# An antibody Fv against a 3-hydroxyacyl-CoA dehydrogenase family protein

The target, a 3-hydroxyacyl-CoA dehydrogenase family protein from Alphaproteobacteria: MNREVEGFVLNRLQGALLAEAFRLVGEGVVSPQDLDKTLKDGLGLRWSFIGPFETIELNAPGGIADYCNRYTGFYRSLSADPAKPDVWNEDNVGRILEAWGGTPSADTLAYRSVWRDKRLAALKAHKKSQPEV

The starting Fv, numbered sequentially along its heavy (H:) and light (L:) chains: VH: EVQLQESGPSLVKPSQTLSLTCSVTGDSITSNIWSWIRKFPGNKLEYMGYINLRGYTLYHPSLKSRISITRDTSKNQYYLQLNSVTTEDTATYYCARRGGRYWGQGTSVTVSS VL: DIVLTQSPATLSVTPGDSVSLSCRASQSIQRALHWYQQKSHESPRLLIKYATELESGIPSRFSGSGSGTDFTLSINSVETEDFGMYFCQQSYSLLATFGGGTKLEIK

This is the structural model for those sequences.
């Protein structure tokens, strides 16, 4: 996969995730902090080691085909009510910021960015040191 | 301009149901999150719950068995029902749009025999 | 539940004094803390959002500070129209909670 196609795929996946996140927070279903925690400690943790297809393969006794037999009806029902384009509006940004507490200082943003980059580097080093799985 | 107005009885007997209406103008109740908040004698504020853009609700755990928040989108109104009231439910009741900027005037409700 | 503790309960001052009101949260709420004024027979009026941001139309003598668990509302040179109740409110959780209030009264 060339770099242009890879960037397109990543943007589409991130966009789908954020649209649903904006919908859930904008509707008051979950706080933005709880949404981040759910992803970081759940799906995001696993996705650092295995992608979405290996994840569903391991989540059913008969692999991907069995997973789809069990869950296609559920996911079709979710897809019938997708996050709409208008979730990207100032009111939803305001609802996110209401719980988030606005924008941190430039110094805080810079510090947190360095912290994140160091954590990513440590995780990459850990993954290189592990057997293939 | 967004405006909210509470209406309903000022006196309710113990064990009865308190029913209040919030009439909203200047905004659609399907476009925001709408709350009920009450202020007790002694100036304590309690966030009772809300109804979201899709009509789903979240209630304060202490009220969950007695409270219902509903809406009528054709009238642009939302409602509070509080069952089995006691004198401890005597308060000023406010409707409010989430975000803190828009509140109704408040309606004083006394629960007394 | 996130408990907000306001102090003092009552603050008696003369117009022209500068004052500070405290709100303490039982856990970190980042900057998801808001300040309201409520005068007799009126609905609450939003003064400060996100701990520090002045709401549109609010006089600049009001200011807010703090993050985490400790928050302060400051009024520089109190005016006669400022007397009334002051509440803090957290929006960190889906269900808001309010502080017990501080009454600002004329000495």
């Amino acid at each position: 996969m060339n770099r242009e196609v890879e960037g397109f795929v990543l943007n589409r996946l991130q966009g789908a995730l954020l649209a649903e996140a904006f919908r859930l927070v904008g509707e008051g279903v979950v706080s933005p902090q709880d949404l981040d925690k759910t992803l970081k400690d759940g799906l995001g943790l696993r996705w650092s080691f295995i992608g979405p297809f290996e994840t569903i393969e391991l989540n059913a006794p008969g692999g991907i085909a069995d997973y789809c037999n069990r869950y296609t009806g559920f996911y079709r029902s979710l897809s019938a009510d997708p996050a709409k384009p208008d979730v990207w509006n100032e009111d939803n940004v305001g609802r996110i910021l209401e719980a988030w507490g606005g924008t941190p200082s430039a110094d805080t943003l810079a510090y947190r960015s360095v912290w994140r980059d160091k954590r990513l580097a440590a995780l990459k080093a850990h993954k290189k040191s592990q057997p293939e799985v | 301009e967004v405006q909210l107005q509470e209406s309903g009885p000022s006196l309710v007997k113990p064990s009865q149901t308190l029913s209040l209406t919030c009439s909203v103008t200047g905004d659609s109740i399907t476009s925001n999150i709408w709350s009920w908040i009450r202020k007790f004698p002694g100036n304590k504020l309690e966030y009772m719950g809300y109804i979201n853009l899709r009509g789903y609700t979240l209630y304060h755990p202490s009220l969950k068995s007695r409270i219902s928040i509903t809406r009528d989108t054709s009238k642009n109104q939302y409602y509070l029902q509080l069952n089995s009231v006691t004198t401890e439910d005597t308060a000023t009741y406010y409707c409010a749009r989430r975000g803190g900027r828009y509140w109704g005037q408040g309606t004083s409700v006394t629960v007394s025999s | 539940d996130i408990v907000l503790t306001q102090s003092p309960a009552t603050l008696s001052v003369t117009p022209g004094d500068s004052v500070s009101l405290s709100c303490r949260a039982s856990q970190s709420i980042q900057r998801a803390l808001h300040w309201y004024q409520q005068k007799s027979h009126e609905s609450p009026r939003l003064l400060i959002k996100y701990a520090t941001e002045l709401e549109s139309g609010i006089p600049s003598r009001f200011s807010g500070s703090g993050s985490g668990t400790d928050f302060t509302l400051s009024i520089n040179s109190v005016e006669t129209e400022d007397f009334g109740m002051y509440f803090c409110q957290q929006s960190y959780s889906l269900l808001a909670t309010f502080g017990g209030g501080t009454k600002l009264e004329i000495k």

Structures and binding changes alike are computed rather than measured, and reflect how a structure prediction model judges each variant's interface.

## Around target residues E27, R95 and E98

The first variant is H:N52K, in CDR-H2, where the asparagine lies against the target's E27 and hydrogen-bonds to its backbone. It is predicted to bind far worse, and the starting Fv remains the working design. The model cannot place the variant with confidence. Lysine beside glutamate sounds attractive, but the original hydrogen bond is to the main chain, and probably needs a short polar group at just the right distance.

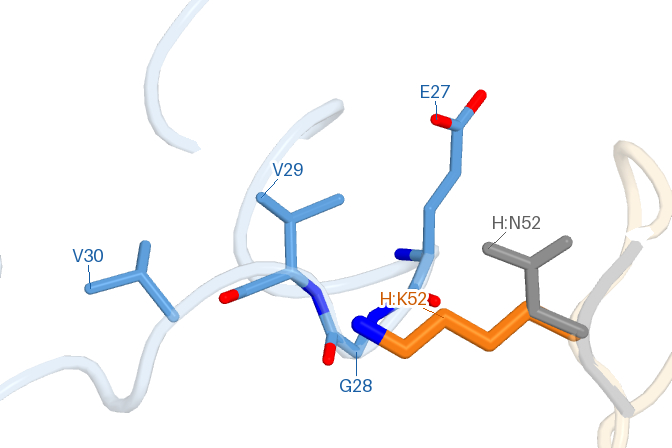
H:N52K overlaid on the earlier pose near E27, G28, V29 and V30, with the old side chain gray, the new one orange and target residues blue. In every panel, a dashed line is a polar contact in that particular model; the text counts only contacts that most of the models share.

L:S91L replaces a CDR-L3 serine that rests on E98 and hydrogen-bonds to its backbone. Computed binding goes down, and the mutation is dropped. No reliable pose emerges, but leucine is likely too bulky for a position so close to the target helix.

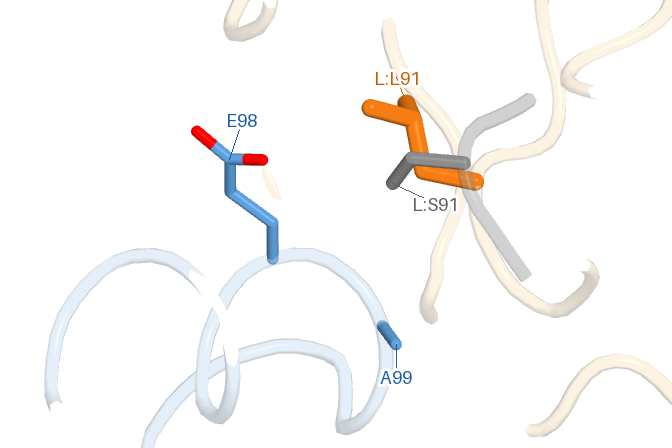
L:S91L beside target residues E98 and A99.

In CDR-H1, H:N32Y takes away an asparagine that hydrogen-bonds to R95. This is expected to hurt, so the asparagine stays. The binding mode becomes uncertain, perhaps because there is too little room for an aromatic ring.

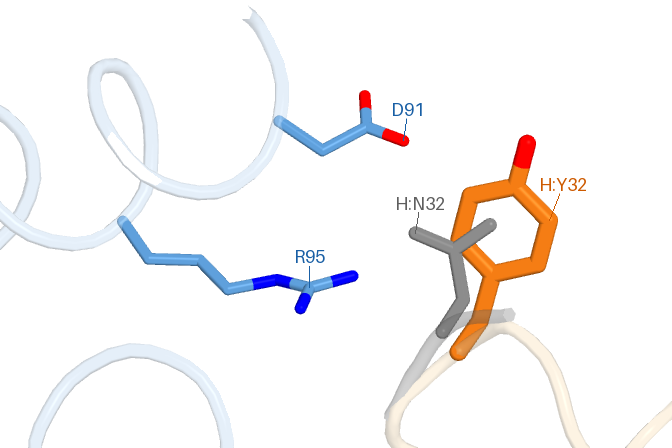
H:N32Y with the target's D91 and R95.

H:L53A + H:G99S + L:I29V alters residues with little direct involvement: H:L53 grazes G26, E27 and R95, H:G99 brushes E98, and L:I29 makes no lasting contact. The variant is much less likely to bind, by the model, and is set aside. It has no dependable pose, and such faint contacts do not explain the loss. A change in loop shape is possible, but no single mutation can be blamed.

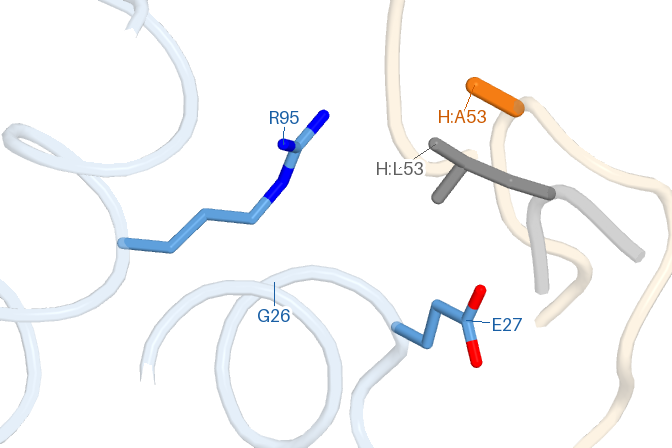
H:L53A, with G26, E27 and R95 of the target.

## The charged patch at R23, E27 and D81

H:R54K changes a CDR-H2 arginine that lies against E27 and forms salt bridges with E27 and D81, while sitting near the like-charged R23. The swap is predicted to be harmless, with no clear gain, and the working design keeps arginine. Lysine reproduces the same contacts, including the proximity to R23. The patch seems to accept a positive charge on a long arm in either form.

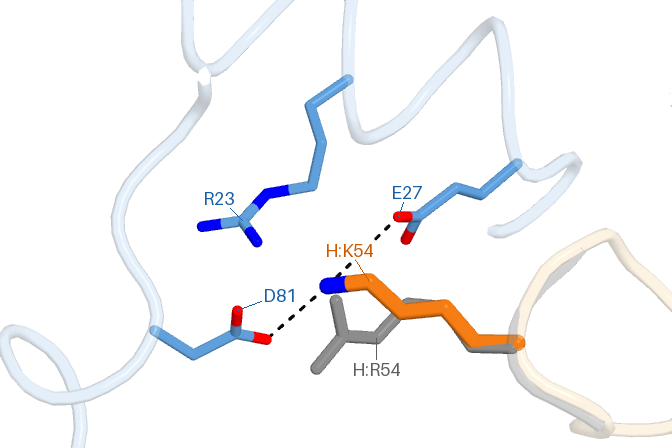
H:R54K among target residues R23, E27 and D81.

## The light-chain rim and the neighboring heavy loops

L:A32V enlarges a CDR-L1 alanine that sits against the target's A99. Computed binding falls sharply, and alanine is retained. The model no longer settles on a pose. An alanine-to-alanine contact brings the backbones close together, so even valine's extra methyl groups may prise them apart.

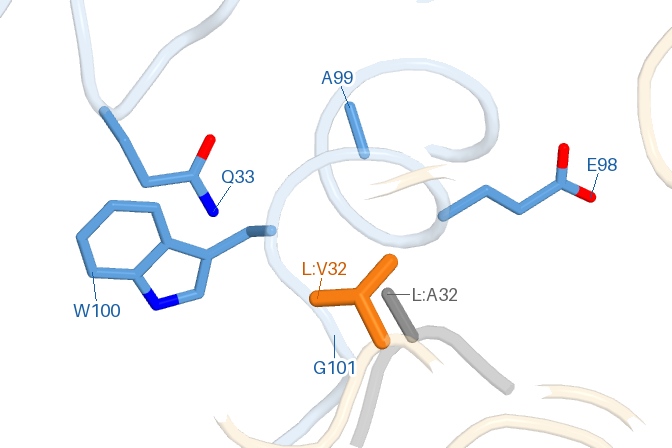
L:A32V with Q33, E98, A99, W100 and G101 of the target.

L:L94K puts a charge in place of the CDR-L3 leucine that covers G28 and V30. It is predicted to bind much worse and is not kept. With no trustworthy pose to inspect, the likely explanation is that this nonpolar contact gives an ammonium group nothing to pair with in return for the water it sheds.

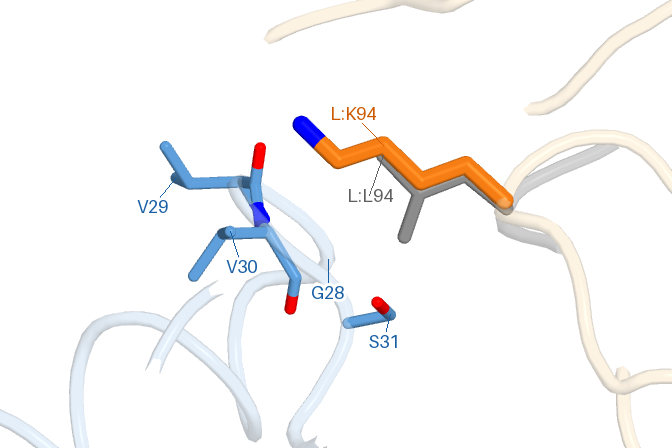
L:L94K superimposed on the earlier pose, beside G28, V29, V30 and S31.

L:Q30T shortens a CDR-L1 glutamine that hydrogen-bonds to Q33 and to the backbone of W100. Computed binding is essentially unchanged, and the working design stays as it is. Threonine keeps the bond to W100 but loses the one to Q33, and elsewhere H:I33 comes away from E27. The bond to Q33 therefore looks dispensable.

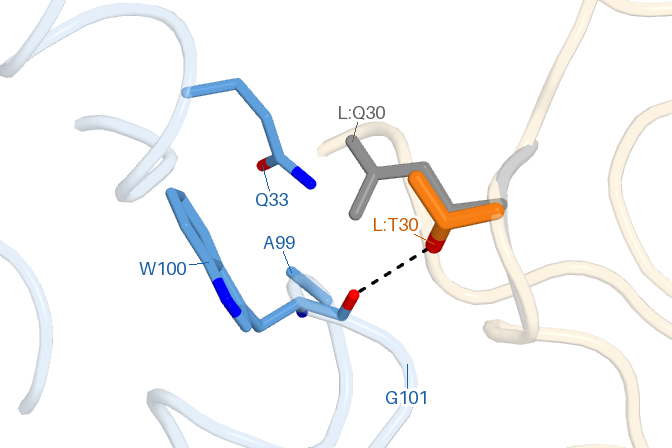
L:Q30T near the target's Q33, A99, W100 and G101.

H:N32Q + H:Y50H + L:Q30W changes hydrogen-bonding residues in both chains. H:N32 bonds to R95, H:Y50 to the backbone of G28, and L:Q30 to Q33 and W100. The combination is expected to hurt badly and is discarded. The model finds no convincing arrangement. Histidine may fall short of G28, or the larger glutamine and tryptophan may crowd their sites, but these effects cannot be separated.

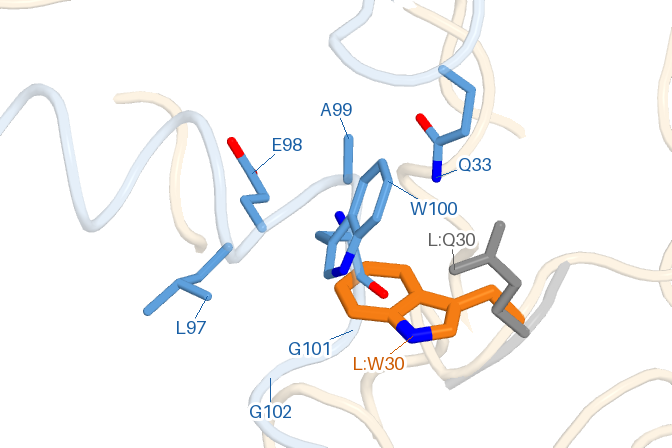
L:Q30W laid onto the earlier pose, with Q33 and the target stretch from L97 to G102.

## CDR-H2 and the other loops facing G26–V30 and E98

H:L53Q replaces the leucine that only skims G26, E27 and R95. The variant is predicted to bind better and becomes the working design. Glutamine hydrogen-bonds to the backbone of G26 and settles against E27, while in CDR-H3, H:R98 trades its packing on E98 for a salt bridge. G26 lies near the end of a helix, where carbonyls often lack partners, so an amide plausibly gains an interaction that leucine cannot offer.

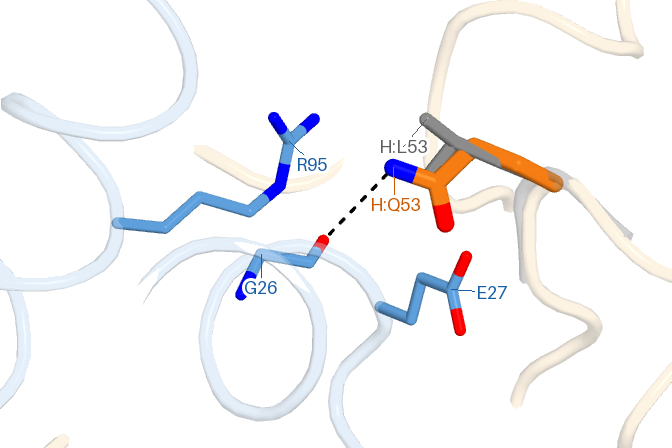
H:L53Q alongside target residues G26, E27 and R95.

H:N32R + H:R54D + L:L94S replaces the hydrogen-bond partner of R95, reverses the charge facing E27 and D81, and removes the leucine now lying over G28, V30 and S31. This variant is less likely to bind, by the model, and none of it is carried forward. The Fv docks differently. H:R32 finds no steady partner, H:D54 pairs with K37, and L:S94 hydrogen-bonds to the backbone of G101, G102 and T103. Repulsion from the acidic patch and the loss of nonpolar packing could both disfavor the original pose, though neither is tested alone.

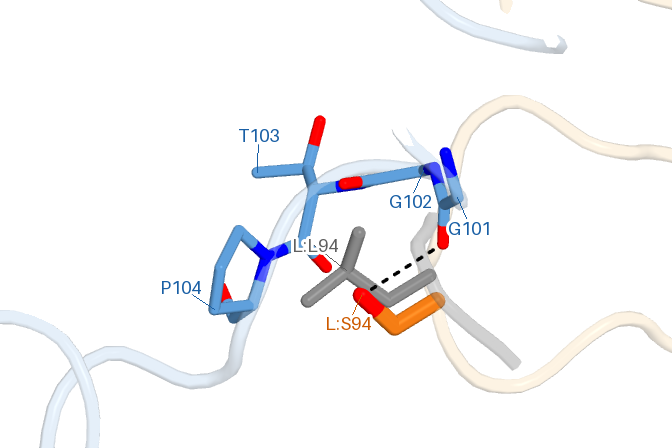
L:L94S, with the old binder laid onto the new pose, beside G101, G102, T103 and P104.

H:R54K + H:R101W + L:S91A revisits the arginine bridging E27 and D81 and the serine bonded to the E98 backbone, and also changes a CDR-H3 arginine with no stable target contact. Computed binding goes up, and all three mutations enter the working design.

H:K54 preserves the salt bridges. H:W101 lies against E98 and hydrogen-bonds to it, while L:A91 still touches E98 but gives up serine's hydrogen bond. L:H34 now packs against E98 and bonds to its backbone, and H:R98 loses its salt bridge there. Since H:R54K was neutral by itself earlier, the gain probably comes from the rearrangement around E98, although tryptophan and alanine cannot be credited separately. That alanine is accommodated at L:91 where leucine was not suggests that small size matters more than the hydroxyl.

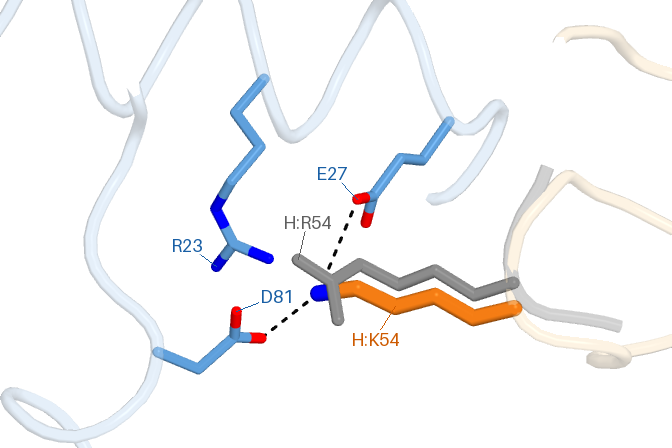
H:R54K with the target's R23, E27 and D81.

H:N52M again replaces the asparagine bonded to the E27 backbone. It is predicted to be very harmful, and the working design is unchanged. As with lysine, no credible pose results. Long side chains fare poorly here whether charged or nonpolar, which points to a need for asparagine's compact hydrogen-bonding geometry.

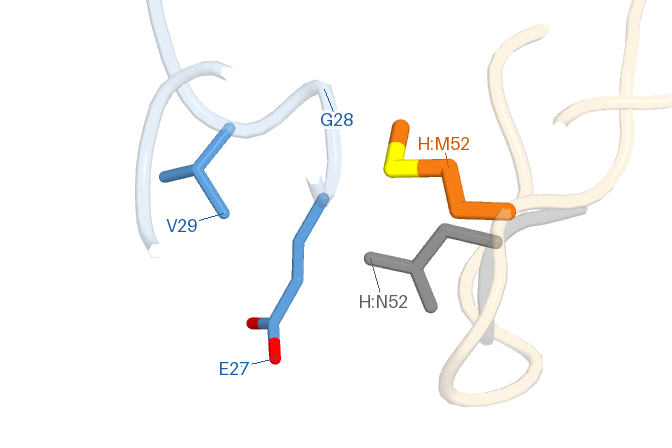
H:N52M next to target residues E27, G28 and V29.

H:Y50L + H:G99D + H:W101Y changes the tyrosine that rests on G28 and bonds to its backbone, the glycine grazing E98, and the tryptophan that packs and hydrogen-bonds against E98. The variant is predicted to bind far worse and is dropped. Its placement is too uncertain to read. Leucine cannot make tyrosine's hydrogen bond, aspartate would bring a negative charge near E98, and the smaller ring may fit less well. Any of these could contribute.

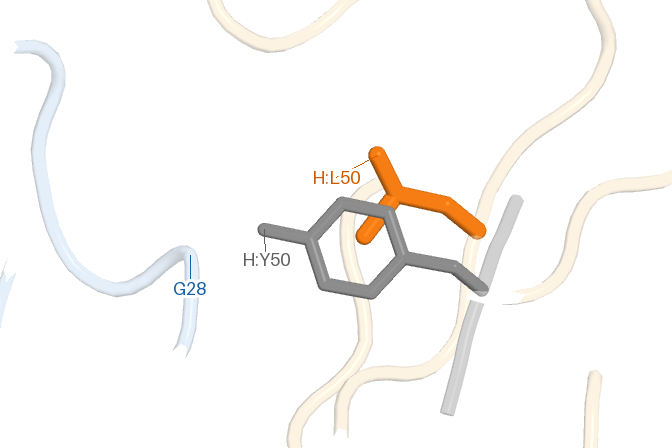
H:Y50L beside the target's G28.

## CDR-H1 and the helix face at D91 and R95

H:N32V substitutes a small branched hydrophobe for the asparagine bonded to R95. It is expected to help, and it joins the working design. Valine gives up that bond and lies against D91 instead. Around it, H:I33 comes onto R95, H:N52 regains its packing on E27, and H:R98 forms a salt bridge with D91. A compact residue may let the heavy chain seat more closely on this helix. That would fit the loss with tyrosine, and is compatible with the poor showing of the combinations containing glutamine or arginine.

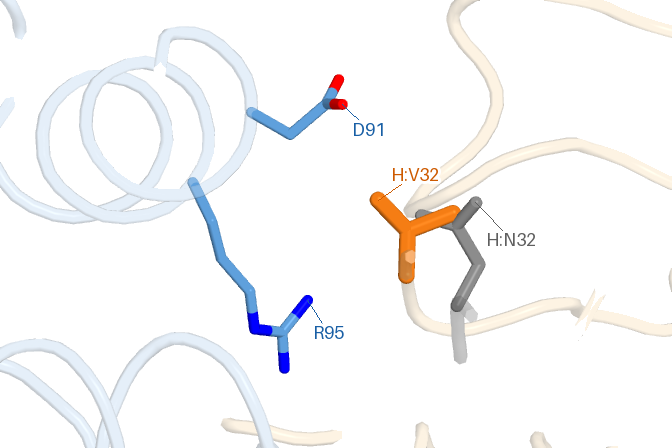
H:N32V with target residues D91 and R95.

## What the target wants from a binder

The best design overall carries H:N32V + H:L53Q + H:R54K + H:R101W + L:S91A. It is predicted to bind far better than the starting Fv, although the model is only moderately confident in its interface.

Its sequence: VH: EVQLQESGPSLVKPSQTLSLTCSVTGDSITSVIWSWIRKFPGNKLEYMGYINQKGYTLYHPSLKSRISITRDTSKNQYYLQLNSVTTEDTATYYCARRGGWYWGQGTSVTVSS VL: DIVLTQSPATLSVTPGDSVSLSCRASQSIQRALHWYQQKSHESPRLLIKYATELESGIPSRFSGSGSGTDFTLSINSVETEDFGMYFCQQAYSLLATFGGGTKLEIK

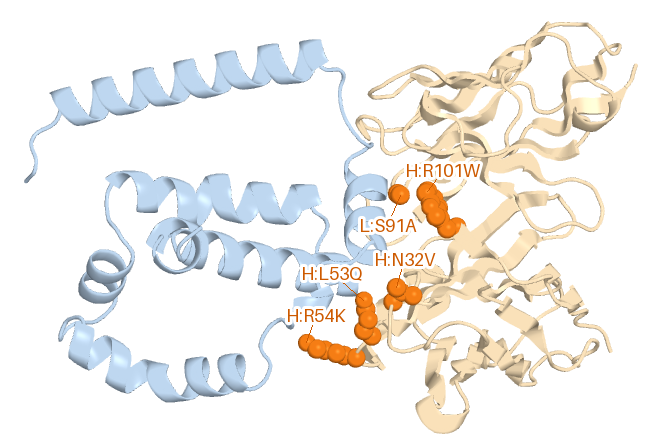
The final complex, with the target pale blue, the binder pale orange and side chains that differ from the start shown as orange spheres.

Along G26–G28, the predictions favor side chains that hydrogen-bond to the target's backbone: glutamine at H:53, asparagine at H:52 and tyrosine at H:50, though the tyrosine was only changed in combinations. Next to them, H:54 suits lysine or arginine facing E27 and D81, and L:94 suits a nonpolar leucine over G28–V30.

On the D91–A99 helix, the model favors a compact valine at H:32, with H:R97 pairing with D91 and H:R98 with both D91 and E98. E98 is further enclosed by H:W101, L:H34, L:Y50 and a small residue at L:91, while alanine at L:32 fits against A99. L:30 is more forgiving, accepting glutamine or threonine.

The changes to avoid, by these predictions, are added bulk at L:32, L:91 or H:32, a long side chain at H:52, lysine at L:94 and, less certainly, an acidic residue at H:54.